The surface in question is a groove-and-ridge patch of a universal stress protein from Miltoncostaea, built from loops, strand ends and helix faces. Part of it is greasy, with aromatic, proline and alanine side chains; part is acidic. The binder is an antibody Fv that lays both its heavy chain (H:) and its light chain (L:) across this patch. Every structure and outcome here is computed, not measured, so each effect on binding is a prediction.

Target sequence: MTTAYHHIACCLDDSDAARRALEEARRLRAIGEGRLSLVHVAQFPLPYAIGFGAPQPNPADLLDAARGWLEETAADVPEASPVLLEGYPPAETCAWAADNAVDLIICAAHRSLPQRLALGSFAHYMVNHAPCPVLVLRARPQAEGRR

Starting antibody, heavy then light chain: VH: QVQLVQSGAEVKKPGSSVKVSCKASGGNISLLAISWVRQAPGQGLEWMGWIRSNKGEINYAQKFQGRVIITADESSNTAYMELNSLKSEDTAVYYCAKMRMSYYLRDDDPTPSALAIWGQGTMVTVSS VL: DIVLTQTPLSLPVSLGDQASISCRSSQSLLDRYGLNSLHWYLQKPGQSPKLLIYKGFIQASGVPDRFSGSGSGTDFTLKISRVEAEDLGVYFCSQTTESGVVTFGAGTKLELK

Predicted complex (target, then binder):
């Protein structure tokens, strides 16, 4: 029985961990030649601004900047389709995945190197709420130089 | 992407009932929020109700309360709208549409918003 | 009970014109997140409505950049920067309550002069 996926969603942000998750998503997609979606969620509204009465950034400017970044990133991945969403990132990703028959979500455990074995808030939400299997990639520790 | 395909046109007599189907593809009907909207010939749009079956939530427009039954069947991936006690004024095109549900904060209930994806419509004609 | 009033009800244009359609709400549509629960649809003759703009300003997927939404609270505007033949039809605004109750404006017919 093959384990090829028909639609992989790769969760992107501008972190090194997300770029490594993208590399694995491309490898897994190539096995089955299925769809690959690069999903980015512009977080909106910003929780800090709500709690302190600070002015919110203009929502249109936030979405335009996120779209530009995503298009530039997707230009290097011609087999993938970019997807821009807005809202609370893990919940919007899960909702989109359910709407689009995603059969694998790939994300990083953290935006940066993990301090311990605990998951970051995004990955924690994904493993508890995703409508399909989730592959959570941990950052590899940097090897100390032997030379 | 989700697509919605509705059942074919129907001609009904006054006093009877109609049940229009709305089959989803590219998504699971039980996870979708589905609204029903109708449009009488040459008229505007009229919301009838919606269902979110995985949450057990159904809401009917007051005008149709008691006459409309909205359901969803996960095994066939199909939503249904049944309208009872038909009158000539019920002659319309009936649409199903998927609502966008927006998530803004962790732990908040999602916020329903626009009707993002529409079925092709089902003409129901009520005449003697 | 929220009432949406669209003006004008009919908007004759020439291709290439800028078009502007107004929707006024009897109650503020601004939510607790600073977004408006106001949406715009286009229905071409013989077709289902298609979502153009949601939450006052956000373009739906596949919608050309010539469509823009603006306004907040009770007064909203849909603009088309250069009208094309495929833009002709009836435009509806709508609102959605937190419980999912939807109401529609009466529509604005965009048609050639």
């Amino acid at each position: 029985m093959t384990t090829a996926y028909h639609h992989i969603a790769c969760c992107l942000d501008d972190s090194d961990a997300a770029r490594r998750a993208l590399e694995e998503a491309r490898r897994l997609r190539a096995i089955g030649e299925g769809r690959l979606s690069l999903v980015h969620v512009a977080q909106f509204p910003l929780p800090y601004a709500i709690g302190f009465g600070a002015p919110q950034p203009n929502p249109a400017d936030l979405l335009d900047a996120a779209r530009g970044w995503l298009e530039e990133t997707a230009a290097d991945v011609p087999e993938a389709s970019p997807v821009l969403l807005e809202g609370y990132p893990p919940a919007e990703t899960c909702a989109w995945a359910a709407d689009n028959a995603v059969d694998l979500i790939i994300c990083a455990a953290h935006r940066s190197l993990p301090q311990r074995l605990a998951l970051g808030s995004f990955a924690h939400y994904m493993v508890n709420h995703a409508p399909c299997p989730v592959l959570v990639l941990r950052a590899r520790p940097q090897a100390e130089g032997r030379r | 992407q989700v697509q919605l395909v509705q059942s074919g046109a129907e001609v009904k007599k006054p006093g009877s009932s109609v049940k229009v189907s709305c089959k989803a593809s590219g998504g699971n009907i039980s996870l979708l929020a589905i609204s029903w909207v109708r449009q009488a010939p040459g008229q505007g749009l009229e919301w009838m109700g919606w269902i979110r079956s995985n949450k057990g939530e159904i809401n009917y427009a007051q005008k149709f309360q008691g006459r409309v039954i909205i359901t969803a069947d996960e095994s066939s991936n199909t939503a249904y709208m049944e309208l009872n006690s038909l009158k000539s004024e019920d002659t319309a095109v009936y649409y199903c549409a998927k609502m966008r549900m927006s998530y803004y904060l962790r732990d908040d209930d999602p916020t329903p918003s626009a009707l993002a994806i529409w079925g092709q419509g089902t003409m129901v004609t009520v005449s003697s | 009970d929220i009432v949406l009033t669209q003006t004008p009800l009919s908007l004759p244009v020439s291709l290439g014109d800028q078009a502007s359609i107004s929707c006024r709400s009897s109650q503020s549509l601004l939510d607790r997140y600073g977004l408006n629960s106001l949406h715009w649809y286009l229905q071409k003759p013989g077709q289902s409505p298609k979502l153009l703009i949601y939450k006052g300003f956000i373009q739906a997927s596949g919608v050309p950049d010539r469509f823009s939404g603006s306004g907040s609270g009770t007064d909203f505007t849909l603009k088309i920067s250069r009208v094309e033949a495929e833009d002709l039809g009836v435009y509806f605004c709508s609102q959605t309550t937190e419980s999912g109750v939807v109401t529609f404006g009466a529509g604005t017919k965009l048609e050639l002069k």

Residues are numbered sequentially along each chain. In the starting model, H:Lys98 and H:Arg100 face the target's acids Asp99, Glu86 and Glu92. H:Tyr103 and H:Tyr104 cover Ala91, Ala95, Pro45 and Gly87, while L:Leu35, L:Phe57 and L:Ile58 cover Phe44, Pro59, Ala60 and Leu63.

## Round 1: Tyrosines and a neighbor

Problem: What happens with H:p.Ser102Asn/H:p.Tyr103Met/H:p.Tyr104Glu/L:p.Tyr54Trp, three substitutions in CDR-H3 and one in the light-chain framework?

Solution: The variant ranks far worse, and the current lead stays. H:Tyr103 had covered the target's Ala91, Glu92 and Ala95, H:Tyr104 its Pro45 and Gly87, and L:Tyr54 had hydrogen-bonded to Glu86; H:Ser102 only grazed Glu92. The new model has no trustworthy placement, so its contacts can't be read. One likely cost is a charged glutamate where H:Tyr104 lay against proline.

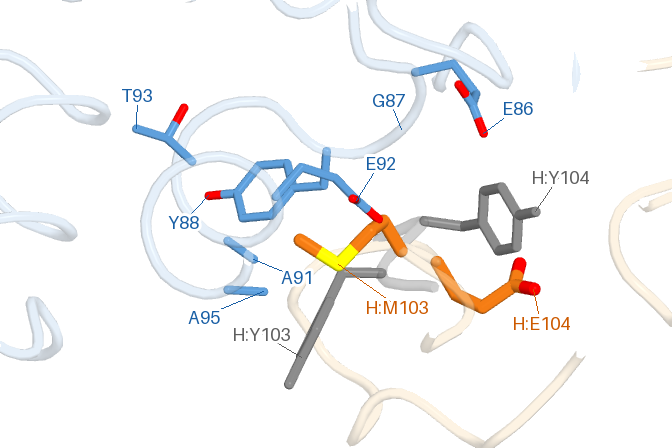
H:p.Tyr103Met/H:p.Tyr104Glu laid onto the earlier design's pose, with old side chains gray, new ones orange and the target's Glu86, Gly87, Tyr88, Ala91, Glu92, Thr93 and Ala95 blue. Only one of the repeated predictions is pictured each time, with dashes for its possible hydrogen bonds; only those that persist from model to model count as bonds in the text.

## Round 2: Acids in the loops

Problem: How does the surface receive H:p.Leu31Asn/H:p.Ser102Asp/H:p.Tyr104Glu/H:p.Arg106Glu, one substitution in CDR-H1 and three in CDR-H3?

Solution: Predicted affinity falls far, so nothing carries forward. Before, H:Leu31 lightly met the target's Ala98, H:Ser102 its Glu92, and H:Arg106 rested on Tyr88, beside H:Tyr104 on Pro45 and Gly87. Afterwards no reliable pose remains. Three new acids facing an already acidic surface probably repel it, though the four changes can't be separated.

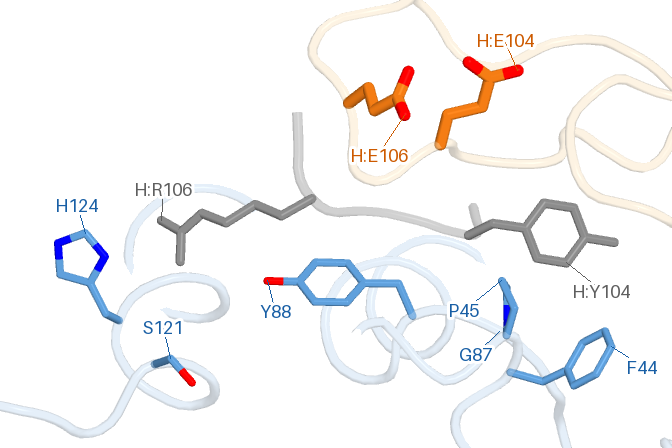
H:p.Tyr104Glu/H:p.Arg106Glu laid onto the earlier design's pose, with the target's Phe44, Pro45, Gly87, Tyr88, Ser121 and His124.

## Round 3: Smaller and neutral

Problem: Can CDR-H1 and CDR-H3 take H:p.Asn28Ser/H:p.Arg100Tyr/H:p.Tyr104Ser/H:p.Arg106Thr?

Solution: Far worse is the ranking, and the current lead is kept. H:Arg100 had formed salt bridges with the target's Glu86 and Glu92, H:Tyr104 covered Pro45 and Gly87, H:Arg106 lay on Tyr88, and H:Asn28 brushed Ala98. None of the replacements can be placed with confidence. Tyrosine at 100 carries no positive charge to answer the two glutamates, which may account for part of the fall.

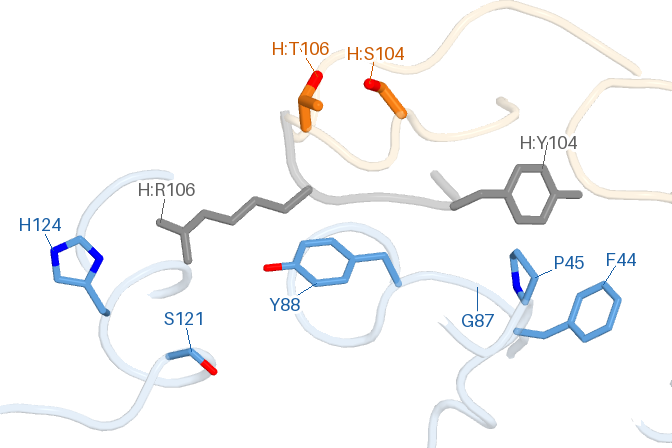
H:p.Arg106Thr/H:p.Tyr104Ser laid onto the earlier design's pose, with the target's Phe44, Pro45, Gly87, Tyr88, Ser121 and His124.

## Round 4: Ring for ring

Problem: If aromatic side chains are common to all the replacements, as in H:p.Leu32Tyr/H:p.Arg100Tyr/H:p.Tyr103His/H:p.Tyr104Phe, what follows?

Solution: This set also ranks far worse, leaving the lead unchanged. H:Leu32 had just reached the target's Asp99; H:Arg100 bridged Glu86 and Glu92; H:Tyr103 and H:Tyr104 covered the alanines and Pro45. The variant's pose is too uncertain to show what replaces them. Since phenylalanine at 104 is a mild change, the lost charge at 100 is a likelier contributor, but not a proven one.

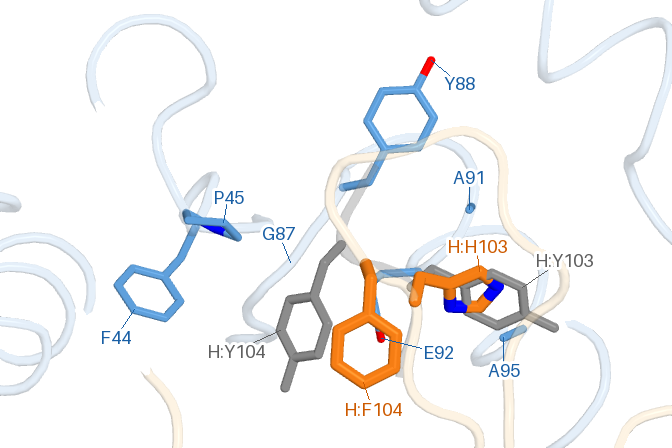
H:p.Tyr103His/H:p.Tyr104Phe laid onto the earlier design's pose, with the target's Phe44, Pro45, Gly87, Tyr88, Ala91, Glu92 and Ala95.

## Round 5: One charge of each sign

Problem: What do H:p.Leu31Arg, in CDR-H1, and H:p.Tyr103Asp, in CDR-H3, do together?

Solution: They send predicted affinity far down, and the lead stands. H:Tyr103 had packed against the target's Ala91, Glu92 and Ala95, while its backbone hydrogen-bonded to Glu92 and to the backbone of Tyr88; H:Leu31 made slight contact with Ala98. The new interface can't be modelled confidently. Aspartate beside Glu92 plausibly sets like charges against each other.

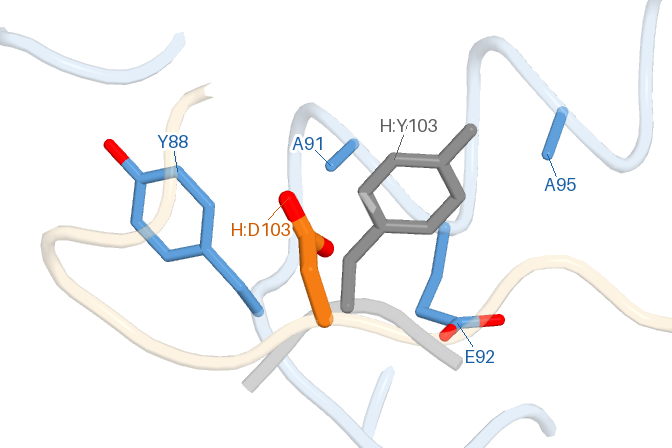
H:p.Tyr103Asp, with the target's Tyr88, Ala91, Glu92 and Ala95.

## Round 6: Two alanines

Problem: Does H:p.Gly26Ala/H:p.Leu105Ala, one substitution in CDR-H1 and one in CDR-H3, help or hurt?

Solution: It ranks better and becomes the current lead, so both alanines carry forward. H:Gly26 gives up a backbone-to-backbone hydrogen bond with the target's Ala101, and H:Ala26 only skims that residue. H:Leu105 had lightly touched Ile50 and Tyr88; H:Ala105 keeps just the Tyr88 touch. These contacts shrink, so they don't explain the gain.

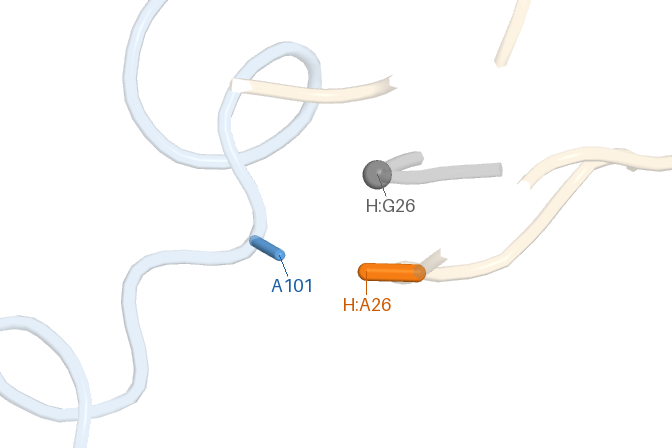
H:p.Gly26Ala, with the target's Ala101.

## Round 7: Bulkier side chains

Problem: Starting from those alanines, what does H:p.Ala26Val/H:p.Ser102Asn/H:p.Tyr103Leu/H:p.Ala105Trp bring?

Solution: A far worse ranking, so the alanines remain. H:Tyr103 had held its place over the target's Ala91, Glu92 and Ala95, and the other three positions made only slight contacts, with Ala101, Glu92 and Tyr88. No dependable pose emerges. Tryptophan is much larger than the alanine it replaces at 105 and may crowd the loop.

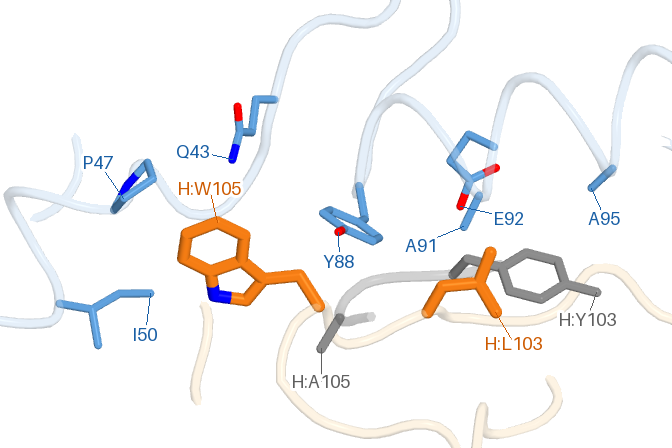
H:p.Tyr103Leu/H:p.Ala105Trp, with the target's Gln43, Pro47, Ile50, Tyr88, Ala91, Glu92 and Ala95.

## Round 8: Arginine to serine

Problem: With fewer changes in play, what does H:p.Arg100Ser/H:p.Met101Leu do in CDR-H3?

Solution: Predicted affinity again falls far, and the lead holds. H:Arg100 had bridged the target's Glu86 and Glu92; H:Met101 merely skirted Glu92. The variant finds no secure placement. Methionine to leucine is a modest swap, so losing the arginine's charge is the likelier cause, though the pair was never split.

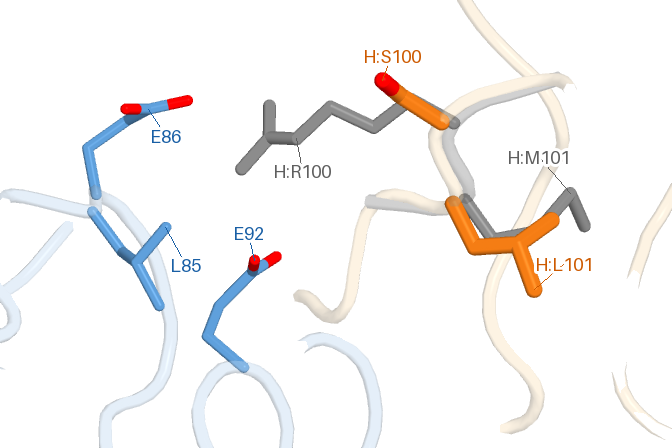
H:p.Arg100Ser/H:p.Met101Leu laid onto the earlier design's pose, with the target's Leu85, Glu86 and Glu92.

## Round 9: One change on each chain

Problem: How does the pair H:p.Gly27Asp, in CDR-H1, and L:p.Tyr33Leu, in CDR-L1, fare?

Solution: It ranks far worse and is set aside. H:Gly27 had no steady contact with the target, and L:Tyr33 rested on Pro45. The modelled pose isn't reliable enough to follow either replacement. Leucine could still offer proline a nonpolar partner, so the known contacts leave the size of this drop unexplained.

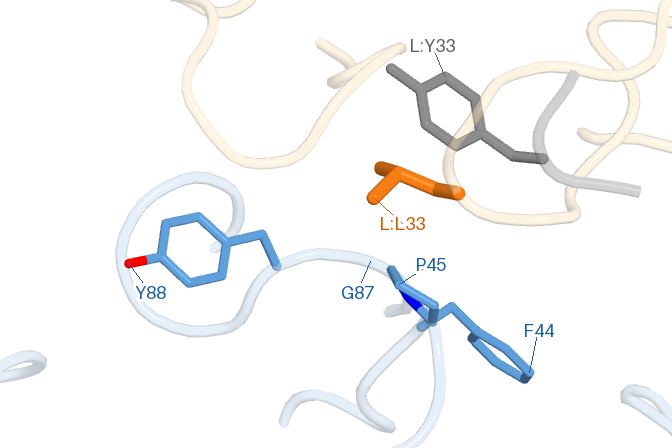
L:p.Tyr33Leu, with the target's Phe44, Pro45, Gly87 and Tyr88.

## Round 10: Positive charge, kept and added

Problem: What comes of H:p.Lys98Arg, in CDR-H3, with L:p.Ile58Lys, in CDR-L2?

Solution: Far worse, and the lead is untouched. H:Lys98 had made a salt bridge with the target's Asp99, and L:Ile58 had covered Leu63 and Glu86. Neither new side chain has a trusted position. Arginine keeps the charge at 98, so the suspicion falls more on a charged lysine where isoleucine met leucine.

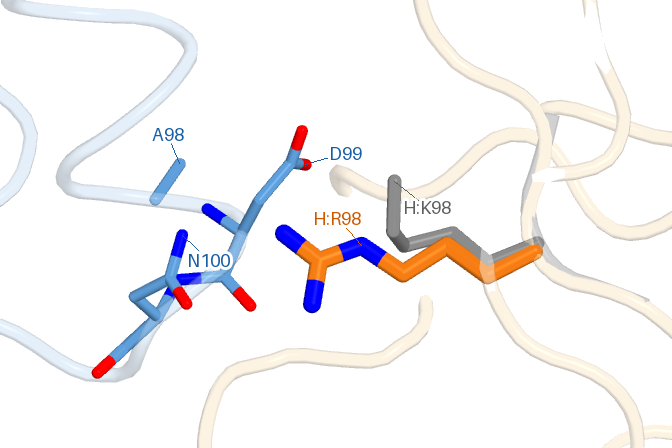
H:p.Lys98Arg laid onto the earlier design's pose, with the target's Ala98, Asp99 and Asn100.

## Round 11: Large in, large out

Problem: What if CDR-H1 gains bulk and CDR-H3 loses a side chain, as in H:p.Leu32Trp/H:p.Arg100Gly?

Solution: The result ranks far worse, and the lead persists. H:Leu32 had made faint contact with the target's Asp99, and H:Arg100 had bridged Glu86 and Glu92. The model offers no firm pose. Glycine has no charge to pair with those glutamates, a probable part of the loss.

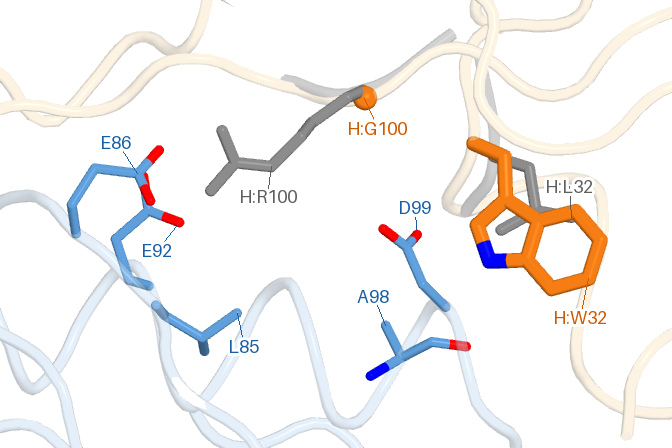
H:p.Arg100Gly/H:p.Leu32Trp laid onto the earlier design's pose, with the target's Leu85, Glu86, Glu92, Ala98 and Asp99.

## Round 12: Leucine to phenylalanine

Problem: Where does H:p.Thr111Ile, in CDR-H3, with L:p.Leu35Phe, in CDR-L1, lead?

Solution: To a better ranking: this is the new current lead, and both substitutions carry forward. Position H:111 has no steady target contact before or after. L:Leu35 had covered the target's Phe44; L:Phe35 covers Phe44 and Glu86. Elsewhere, H:Val2 now meets Ala101, H:Leu31 sits closer on Ala98, and L:Lys55 forms a salt bridge with Glu86. The larger aromatic ring probably helps by covering more surface.

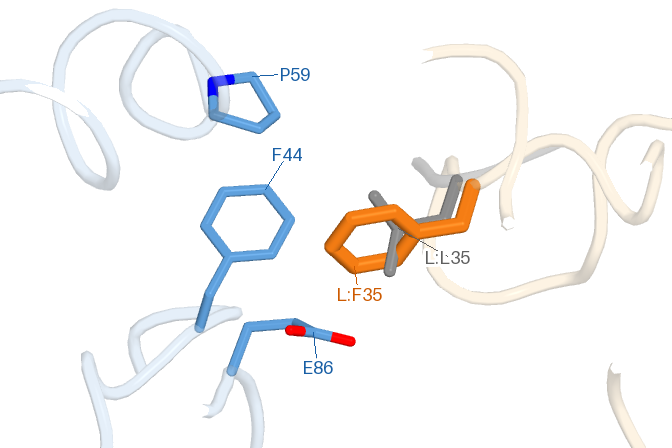
L:p.Leu35Phe, with the target's Phe44, Pro59 and Glu86.

## Round 13: Four at once

Problem: What does H:p.Ser53Pro/H:p.Arg106Ser/L:p.Tyr33Val/L:p.Tyr54Arg do, spread over CDR-H2, CDR-H3, CDR-L1 and the light framework?

Solution: Predicted affinity rises, and all four join the current lead. H:Pro53, like the serine before it, has no steady contact. H:Ser106 still rests on the target's Tyr88, and L:Val33 on Pro45. L:Arg54 trades the tyrosine's hydrogen bond to Glu86 for a salt bridge, while H:Arg100 loses its own bridge to Glu86. The new opposite-charge pair may help, but no single substitution can claim the gain.

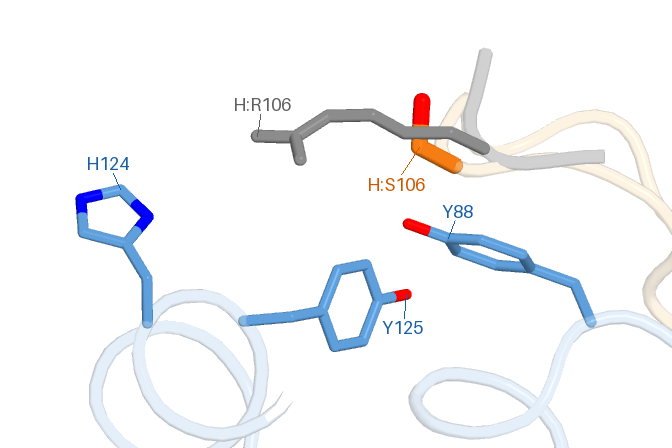
H:p.Arg106Ser, with the target's Tyr88, His124 and Tyr125.

## Round 14: Edges of the loops

Problem: Is there room for H:p.Tyr104Arg/H:p.Ala105Glu/L:p.Phe57Trp/L:p.Ile58Val in CDR-H3 and CDR-L2?

Solution: The set ranks worse, and the lead remains. H:Tyr104 had covered the target's Phe44, Pro45 and Gly87; H:Arg104 only grazes Phe44 and Tyr88. H:Glu105 makes slight contact, as H:Ala105 did. L:Trp57 keeps Pro59 and Ala60 but not Leu63, and L:Val58 has a weaker hold on Leu63 and Glu86. H:Tyr103 gains packing on Glu92 and L:Phe35 on Leu63, evidently too little to compensate. Charged arginine is probably a poorer partner than tyrosine for this greasy spot.

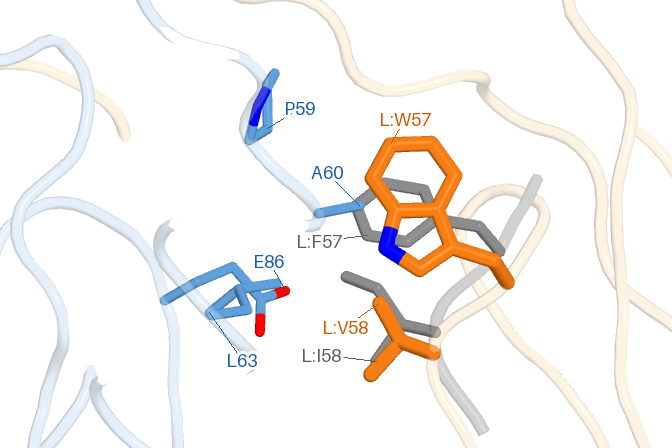
L:p.Phe57Trp/L:p.Ile58Val, with the target's Pro59, Ala60, Leu63 and Glu86.

## Round 15: Two lysines

Problem: What is the effect of H:p.Lys98Phe, in CDR-H3, and L:p.Lys55Ser, in CDR-L2?

Solution: Predicted affinity drops far, so both lysines stay. H:Lys98 had hydrogen-bonded to the backbone of the target's Asp99, and L:Lys55 had bridged Glu86. The variant's pose can't be trusted. Removing two positive charges from an acidic surface is the likely reason, with the shares unknown.

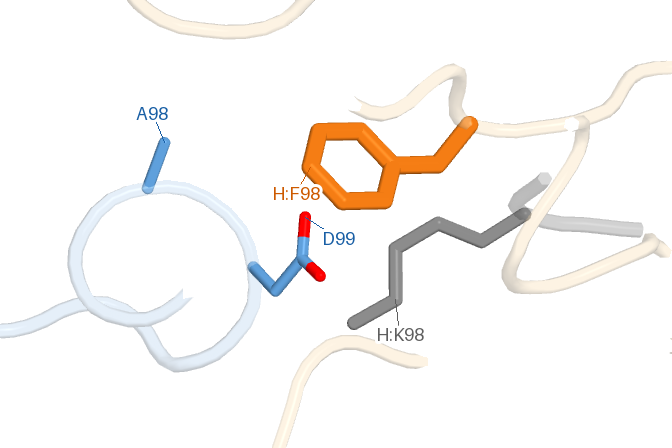
H:p.Lys98Phe, with the target's Ala98 and Asp99.

## Round 16: Three in CDR-H3, one in CDR-L1

Problem: How does H:p.Lys98Arg/H:p.Arg100Trp/H:p.Tyr104Val/L:p.Val33Ile compare?

Solution: It ranks far worse, and the lead is unchanged. Here the contacts can be read. H:Arg98 forms a salt bridge with the target's Asp99, and L:Ile33 stays on Pro45. But H:Trp100 hydrogen-bonds to Asp99 instead of bridging Glu92, and H:Val104 only brushes Pro45 and Tyr88. H:Tyr103 gains packing on Glu92; H:Val2 loses Asn100 and L:Ile58 loses Glu86. Losing the charge pair with Glu92 probably matters most.

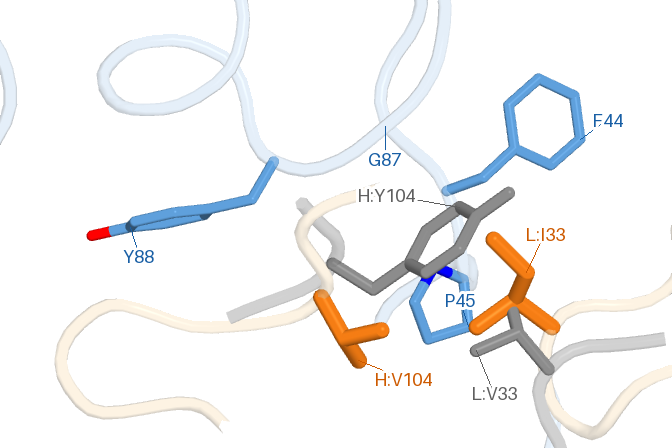
H:p.Tyr104Val/L:p.Val33Ile, with the target's Phe44, Pro45, Gly87 and Tyr88.

## What this target wants

The overall best is the lead from round 13. It ranks far better than the starting design and carries H:p.Gly26Ala/H:p.Ser53Pro/H:p.Leu105Ala/H:p.Arg106Ser/H:p.Thr111Ile/L:p.Tyr33Val/L:p.Leu35Phe/L:p.Tyr54Arg.

Final antibody, heavy then light chain: VH: QVQLVQSGAEVKKPGSSVKVSCKASAGNISLLAISWVRQAPGQGLEWMGWIRPNKGEINYAQKFQGRVIITADESSNTAYMELNSLKSEDTAVYYCAKMRMSYYASDDDPIPSALAIWGQGTMVTVSS VL: DIVLTQTPLSLPVSLGDQASISCRSSQSLLDRVGFNSLHWYLQKPGQSPKLLIRKGFIQASGVPDRFSGSGSGTDFTLKISRVEAEDLGVYFCSQTTESGVVTFGAGTKLELK

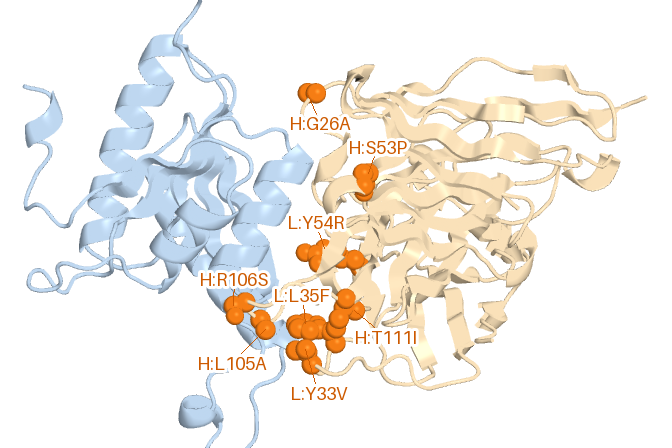
The whole final complex, with the target pale blue, the binder pale orange and the side chains that differ from the start shown as orange spheres.

The predictions favor positive charge facing the target's acids. H:Arg100 pairs with Glu92, and every set that replaces it ranks far worse, though always with other changes alongside. L:Arg54 and L:Lys55 answer Glu86. H:Lys98 serves Asp99; arginine there can also pair with it, but appears only in losing sets, so lysine is the safer choice.

The greasy parts favor aromatic and nonpolar side chains. H:Tyr104 suits Phe44, Pro45 and Gly87, and H:Tyr103 suits Ala91 and Ala95; no set replacing either one ranks better, yet none isolates them. L:Phe35 fits Phe44, while L:Phe57 and L:Ile58 cover Leu63. Position L:33 accepts valine against Pro45, and H:106 accepts serine against Tyr88.

At H:26 and H:105, small alanines belong to a winning pair, while larger replacements appear only in losing sets. Best avoided, on these predictions, are new acids in CDR-H3 and the loss of positive charge near Glu86, Glu92 and Asp99.